Side-chain swaps in a nanobody designed against an Aureimonas CesT family protein

Target, a Tir chaperone protein (CesT) family protein from Aureimonas, or possibly one domain of it: MTLSTASRDTIAAFAAQLGLPLPASPDGSYSFAFRQSGLVTFTAAEGSERVVMSLARNVQLGDAGEERLLQMAGPDPTTGQFLHTGVTRDGSALLAVSLDEGFDLPTVESGLQRLLAAGRALG

Starting nanobody (VHH): QVQLVESGGGLVQAGGSLKVSCAASGRISSFAVVAWFRQAPGKEREFVSGIFVFGYTEYADSVKGRFTISRDNTKNTVSLQMDSLKPEDTAVYYCAASRNGGIDFLRAEDYAYWGQGTQVTVSS

Residues were numbered sequentially along each chain, not by an antibody scheme. The site combined a helical surface, including target L18, L112 and L116, with a polar loop bearing R35 and Q36. In the starting model, the binder's CDR2 lay against the helices, A32 of CDR1 touched target L18, and CDR3 reached both L18 and the polar loop. All structures and effects on binding were computed, so they are presumably sensible estimates rather than measurements. Each variant was made from, and compared with, the best design up to that point, called the parent sequence.

Variant 1. The CDR2 swap T57S was predicted to be harmless but no help, and was not kept. Neither threonine nor serine held a lasting contact with the target, so the lost methyl group probably mattered little.

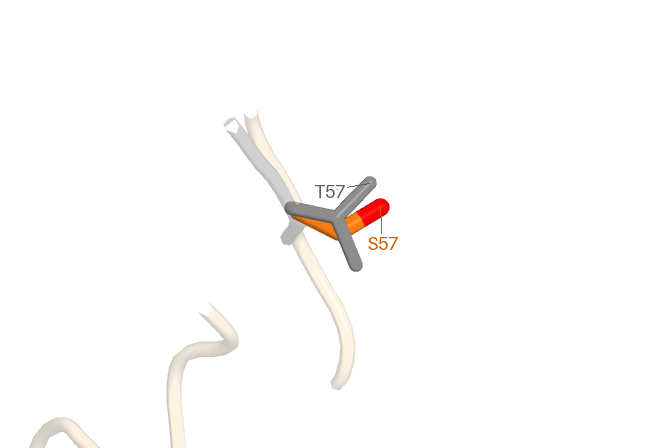
T57S, with no target residue near enough to draw; close-ups show the old side chain in gray, the new one in orange and target residues in blue. These views use one predicted model apiece and draw its polar contacts as dashes; the text follows the consensus of the predictions, so the two can differ.

Variant 2. With F54Y and Y56G in CDR2 and G102R and F105Y in CDR3, the nanobody was predicted to bind far worse. Binder F54 had rested against target L18, E109, L112, Q113 and L116, and binder Y56 against Q113, L116 and A117. In CDR3, G102 had shared a backbone hydrogen bond with target R35, and F105 had touched target Q36. The variant could not be placed reliably, and no single swap could be blamed.

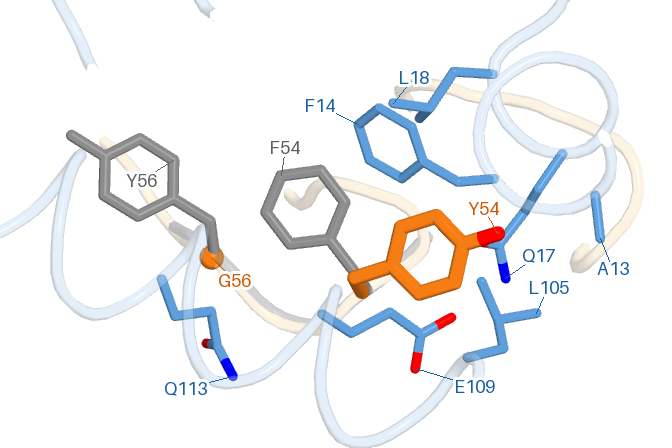
F54Y and Y56G overlaid on the parent pose, near target F14, L18, E109 and Q113.

Variant 3. Combining A32W in CDR1, Y56V in CDR2, and G102W and R107D in CDR3 made the modelled interaction much weaker. Aspartate could in principle have relieved the repulsion between binder R107 and target R35. However, tryptophans replaced very small residues next to target L18 and R35, and valine removed a ring that had lain against target L116. Crowding was plausible, but there was no dependable model to confirm it.

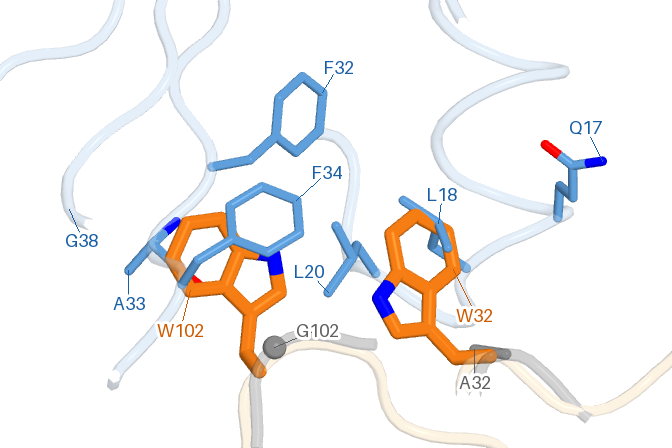
G102W and A32W overlaid on the parent pose, near target Q17, L18, L20 and F34.

Variant 4. G55D, in CDR2, was predicted to be very harmful and left the binding mode uncertain. The glycine had only grazed target Q113, so lost contacts did not explain the result. The loop may have needed glycine's backbone freedom, or lacked room for a charged side chain.

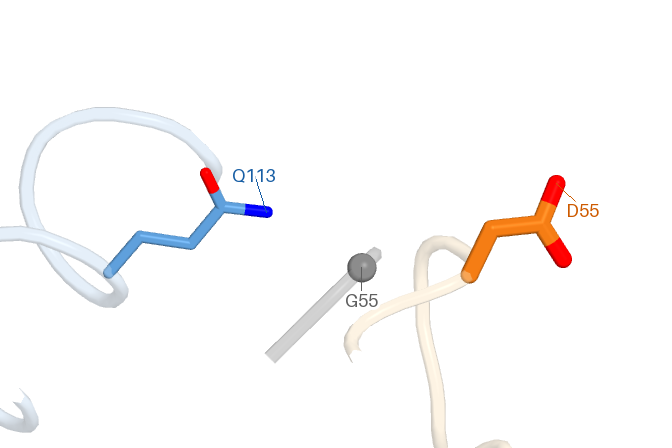
G55D beside target Q113.

Variant 5. G55A in CDR2, together with G101S, G102K and D110E in CDR3, gave a design predicted to bind much worse, with no well-defined complex. Binder G101 and G102 had hydrogen-bonded to the backbones of target L18 and R35, and binder D110 had formed a salt bridge with R35. Replacing three glycines at once may have distorted the loops, although the individual effects were not separable.

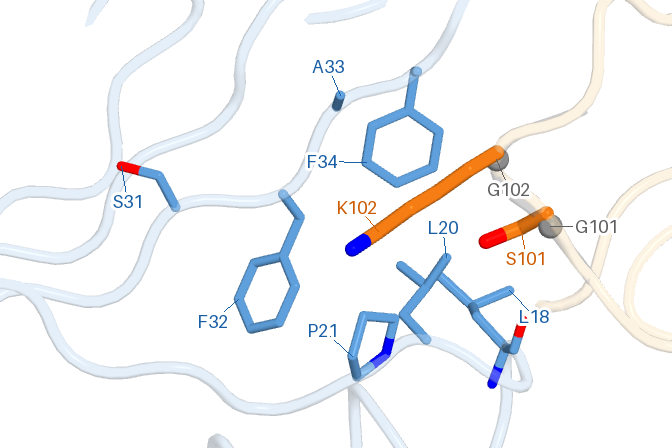
G101S and G102K overlaid on the parent pose, near target L18, L20, A33 and F34.

Variant 6. The modelled interaction became far weaker with F54I in CDR2 and N100S, I103F and L106G in CDR3. Binder N100 and I103 had made only glancing contacts, whereas F54 had lain against the helices and L106 against target Q36. Losing that packing was one possible cause, but no trustworthy structure emerged.

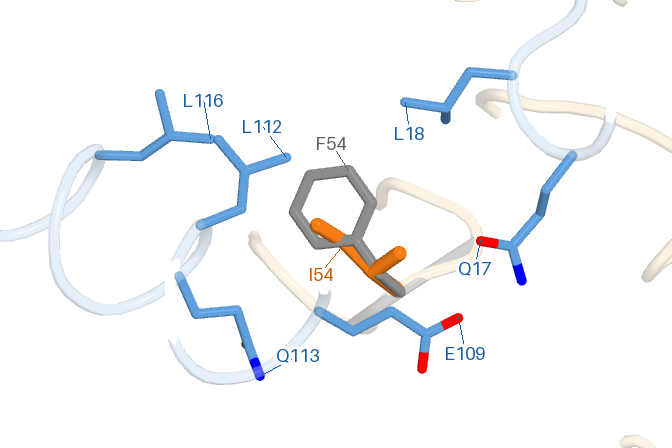
F54I overlaid on the parent pose, near target L18, E109, L112 and L116.

Variant 7. The CDR3 swap D104Y was predicted to be very harmful. The aspartate had sat against target Q36, and with tyrosine the nanobody found no settled position. A bulky ring may have fitted poorly beside this polar loop, or the aspartate may have helped shape CDR3.

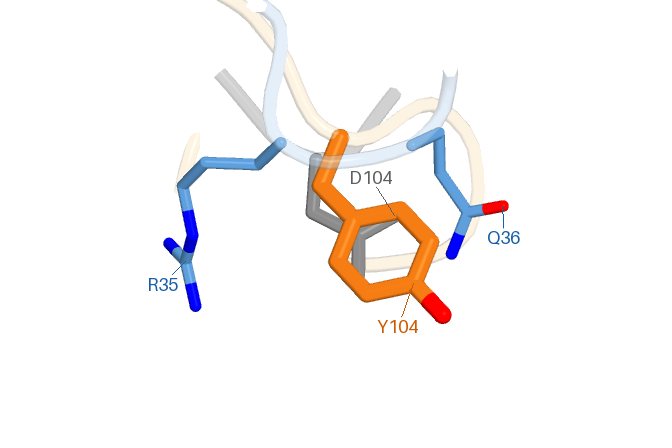
D104Y overlaid on the parent pose, beside target R35 and Q36.

Variant 8. A design carrying E58W in CDR2 and G101V, G102V and D104E in CDR3 was predicted to bind far worse, and its placement was unreliable. It gave up the charge that had paired binder E58 with target R120. It also put branched side chains where glycines had approached the target backbone. Either change could have contributed, as could the longer acid beside target Q36.

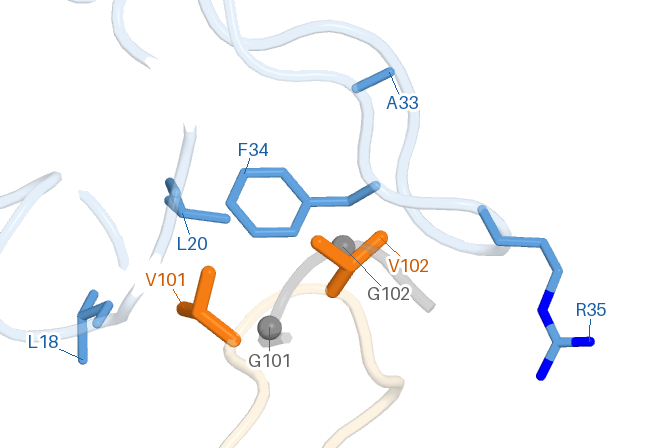
G101V and G102V near target L18, L20, F34 and R35.

Variant 9. F54L, T57G and E58L in CDR2, with F105N in CDR3, greatly weakened the modelled interaction. The swaps removed aromatic rings from both the helical surface and target Q36, along with the salt bridge to target R120. No convincing arrangement replaced these contacts, and the share of each loss remained unknown.

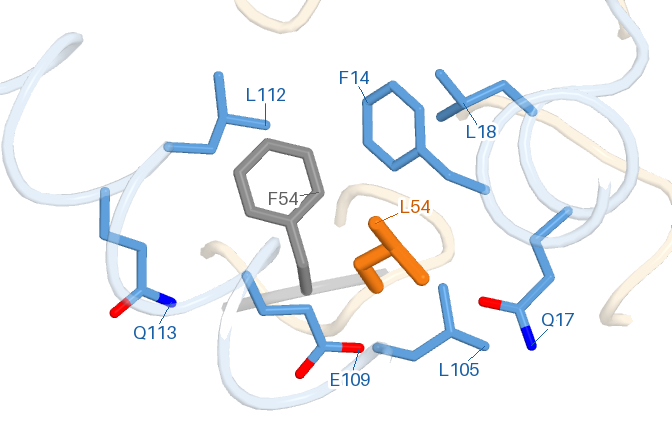
F54L among target F14, L18, L105, E109 and L112.

Variant 10. With F54Y, Y56P and Y59Q in CDR2 and F105L in CDR3, the nanobody was predicted to bind better and became the parent sequence. Its pose shifted. Binder Y54 met target F14, Q17, L18 and E109, while P56 lay against target F34 and L116, a nonpolar setting suited to proline's compact ring. Binder Q59 made a backbone hydrogen bond to target Q36, where Y59 had held no stable contact, and L105 lost the contact that F105 had made with Q36. Among unchanged binder residues, F52 gained packing against target L18 and F34, and T57 gained a backbone hydrogen bond to target S37. In exchange, binder E58 lost its salt bridge to R120, G102 its bond to R35, and D104 its contact with Q36. CDR2 appeared to have taken over part of the role of CDR3, although no one swap could be credited.

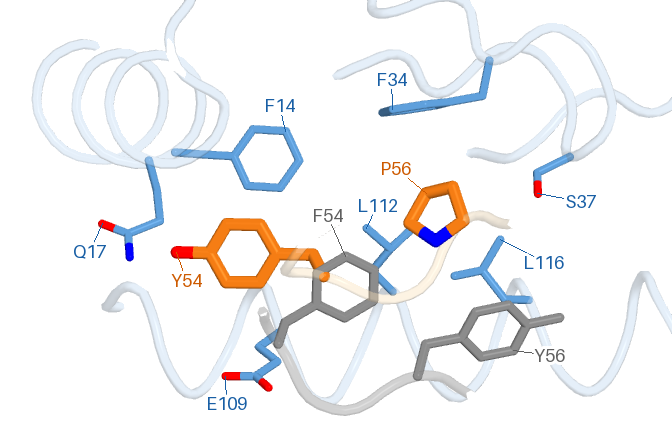
F54Y and Y56P near target F14, Q17, F34, E109 and L116.

Variant 11. Y54H, in CDR2, was predicted to be very harmful, leaving no reliable bound structure. Histidine is smaller and more polar than tyrosine, and was probably a poor partner for target F14 and L18.

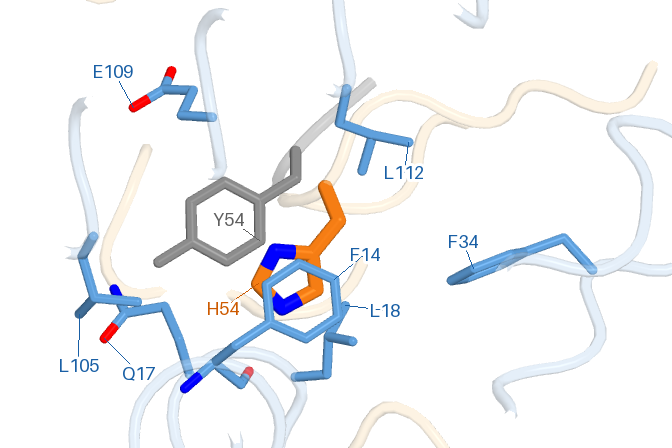
Y54H overlaid on the parent pose, near target F14, Q17, L18 and E109.

Variant 12. P56Y restored the original CDR2 residue, and the modelled interaction became much weaker, with no clear binding mode. Tyrosine had been accommodated in the starting pose, so its effect seemed to depend on context. In the shifted pose, the space by target F34 and L116 may have been too small for it, or the loop may have relied on proline's rigidity.

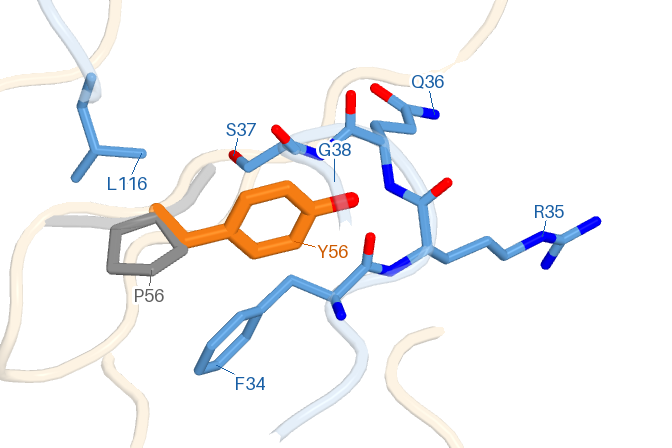
P56Y overlaid on the parent pose, near target F34, S37 and L116.

Variant 13. F52R, Y54W and P56S in CDR2, plus G102H in CDR3, produced a design predicted to bind far worse. Binder F52, Y54 and P56 had together covered target F14, L18, F34 and L116. Bringing a charge, a larger ring and a small polar group to that hydrophobic patch probably disrupted it, but the model was too uncertain to show how.

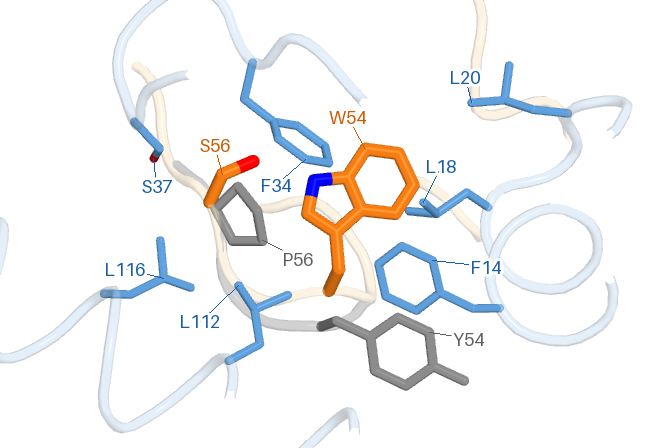
Y54W and P56S overlaid on the parent pose, near target F14, L18, F34 and L116.

Variant 14. The CDR2 reversion Y54F was predicted to be helpful and was carried into the parent sequence. Phenylalanine kept the contacts with target F14, Q17, L18 and E109 and also reached target L105, while binder P56 gained contact with target L112. Removing the hydroxyl probably let the ring settle more closely among nonpolar side chains.

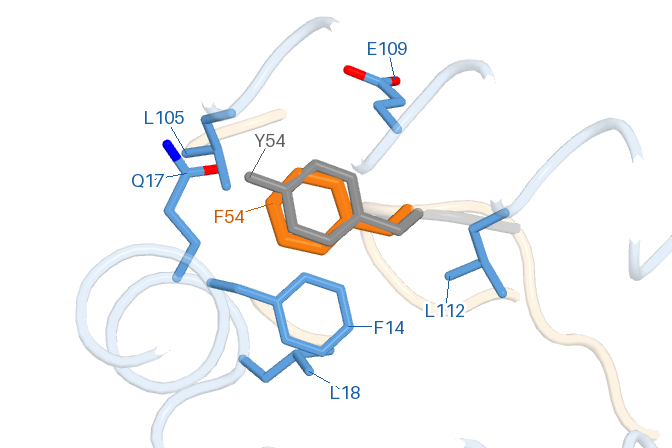
Y54F among target F14, Q17, L18, L105, E109 and L112.

Variant 15. G101F, in CDR3, made the modelled interaction far weaker, and the complex was no longer well defined. The glycine's backbone hydrogen bond with target L18 had survived the change of pose. Such a close approach probably left no room for a large side chain.

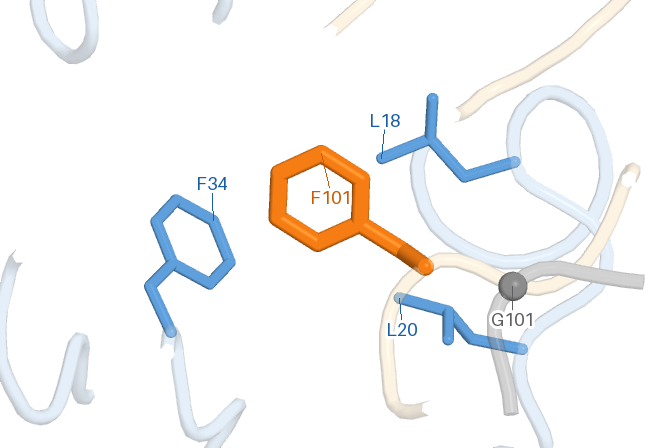
G101F near target L18, L20 and F34.

Variant 16. The neighboring swap G102W was predicted to be very harmful and gave no credible placement. Binder G102 had only brushed target L20 in the parent sequence, so its contacts did not account for the loss. Tryptophan may have crowded the target or changed the loop conformation around G101.

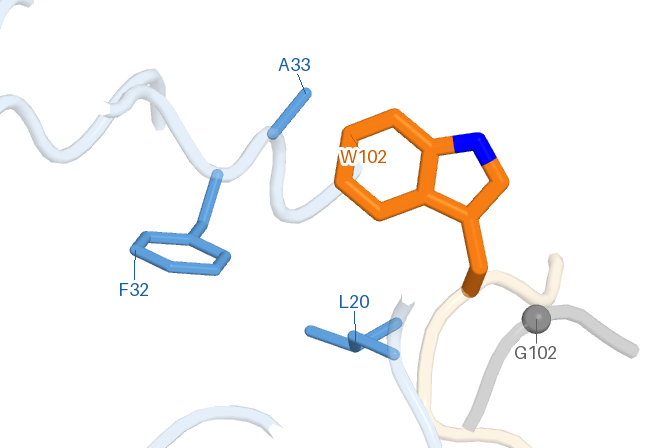
G102W near target L20, F32 and A33.

Variant 17. With V53L in CDR2, predicted binding was about unchanged, and the parent sequence was retained. Valine had touched target Q17 and L18, whereas leucine touched only Q17. That contact with L18 therefore seemed dispensable.

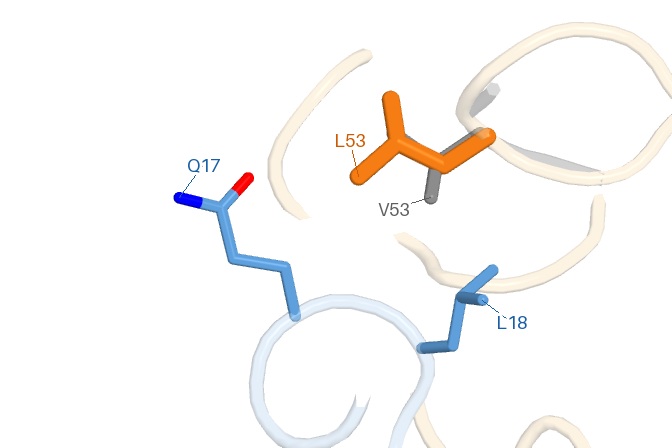
V53L beside target Q17 and L18.

Variant 18. With F54L in CDR2, the nanobody was predicted to bind far worse. Leucine still met target F14, Q17, L18 and E109 but fell short of target L105. Binder V53 also lost contact with target L18, and binder P56 with target L112. Hydrophobicity alone appeared insufficient, and the larger, flat ring may have helped seat the whole loop.

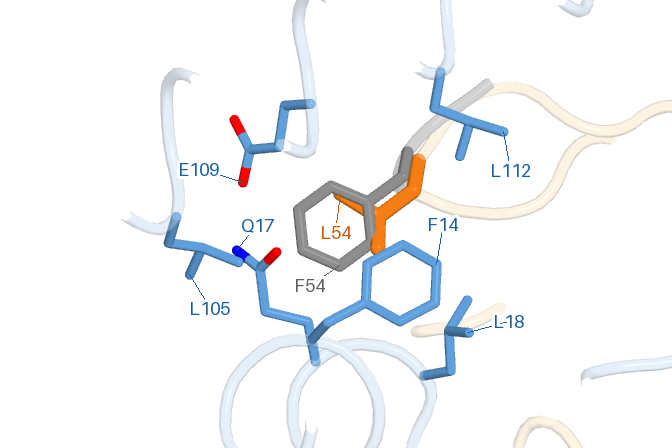
F54L among target F14, Q17, L18, L105, E109 and L112.

The best design was variant 14, which differed from the start by Y56P, Y59Q and F105L. It was predicted to bind far better than the starting nanobody, and its interface was modelled with confidence.

Final sequence: QVQLVESGGGLVQAGGSLKVSCAASGRISSFAVVAWFRQAPGKEREFVSGIFVFGPTEQADSVKGRFTISRDNTKNTVSLQMDSLKPEDTAVYYCAASRNGGIDLLRAEDYAYWGQGTQVTVSS

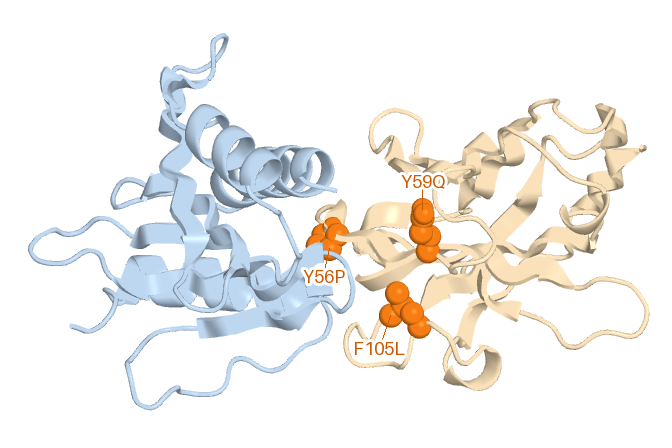
The final complex, with the target in pale blue, the binder in pale orange and the side chains changed by Y56P, Y59Q and F105L as orange spheres.

Overall, the predictions favored a binder whose CDR2 covered the hydrophobic patch formed by target F14, L18, F34, L105, L112 and L116. At binder position 54, phenylalanine was preferred to tyrosine, and histidine and leucine fared much worse. Compact proline suited position 56 in the final pose, aromatic F52 spanned target L18 and F34, and either valine or leucine served at 53. Binder residues 57 to 59 ran along target R35 to S37, with E58 packing there and T57 and Q59 forming backbone hydrogen bonds. The separate value of the Q59 and L105 side chains in the binder was not established. Outside CDR2, the small A32 and G101 met target L18. The predictions favored keeping glycine at 55, 101 and 102, and argued against a negative charge at 55, a smaller or more polar residue at 54, and bulky rings at 56, 101 or 102 in this pose.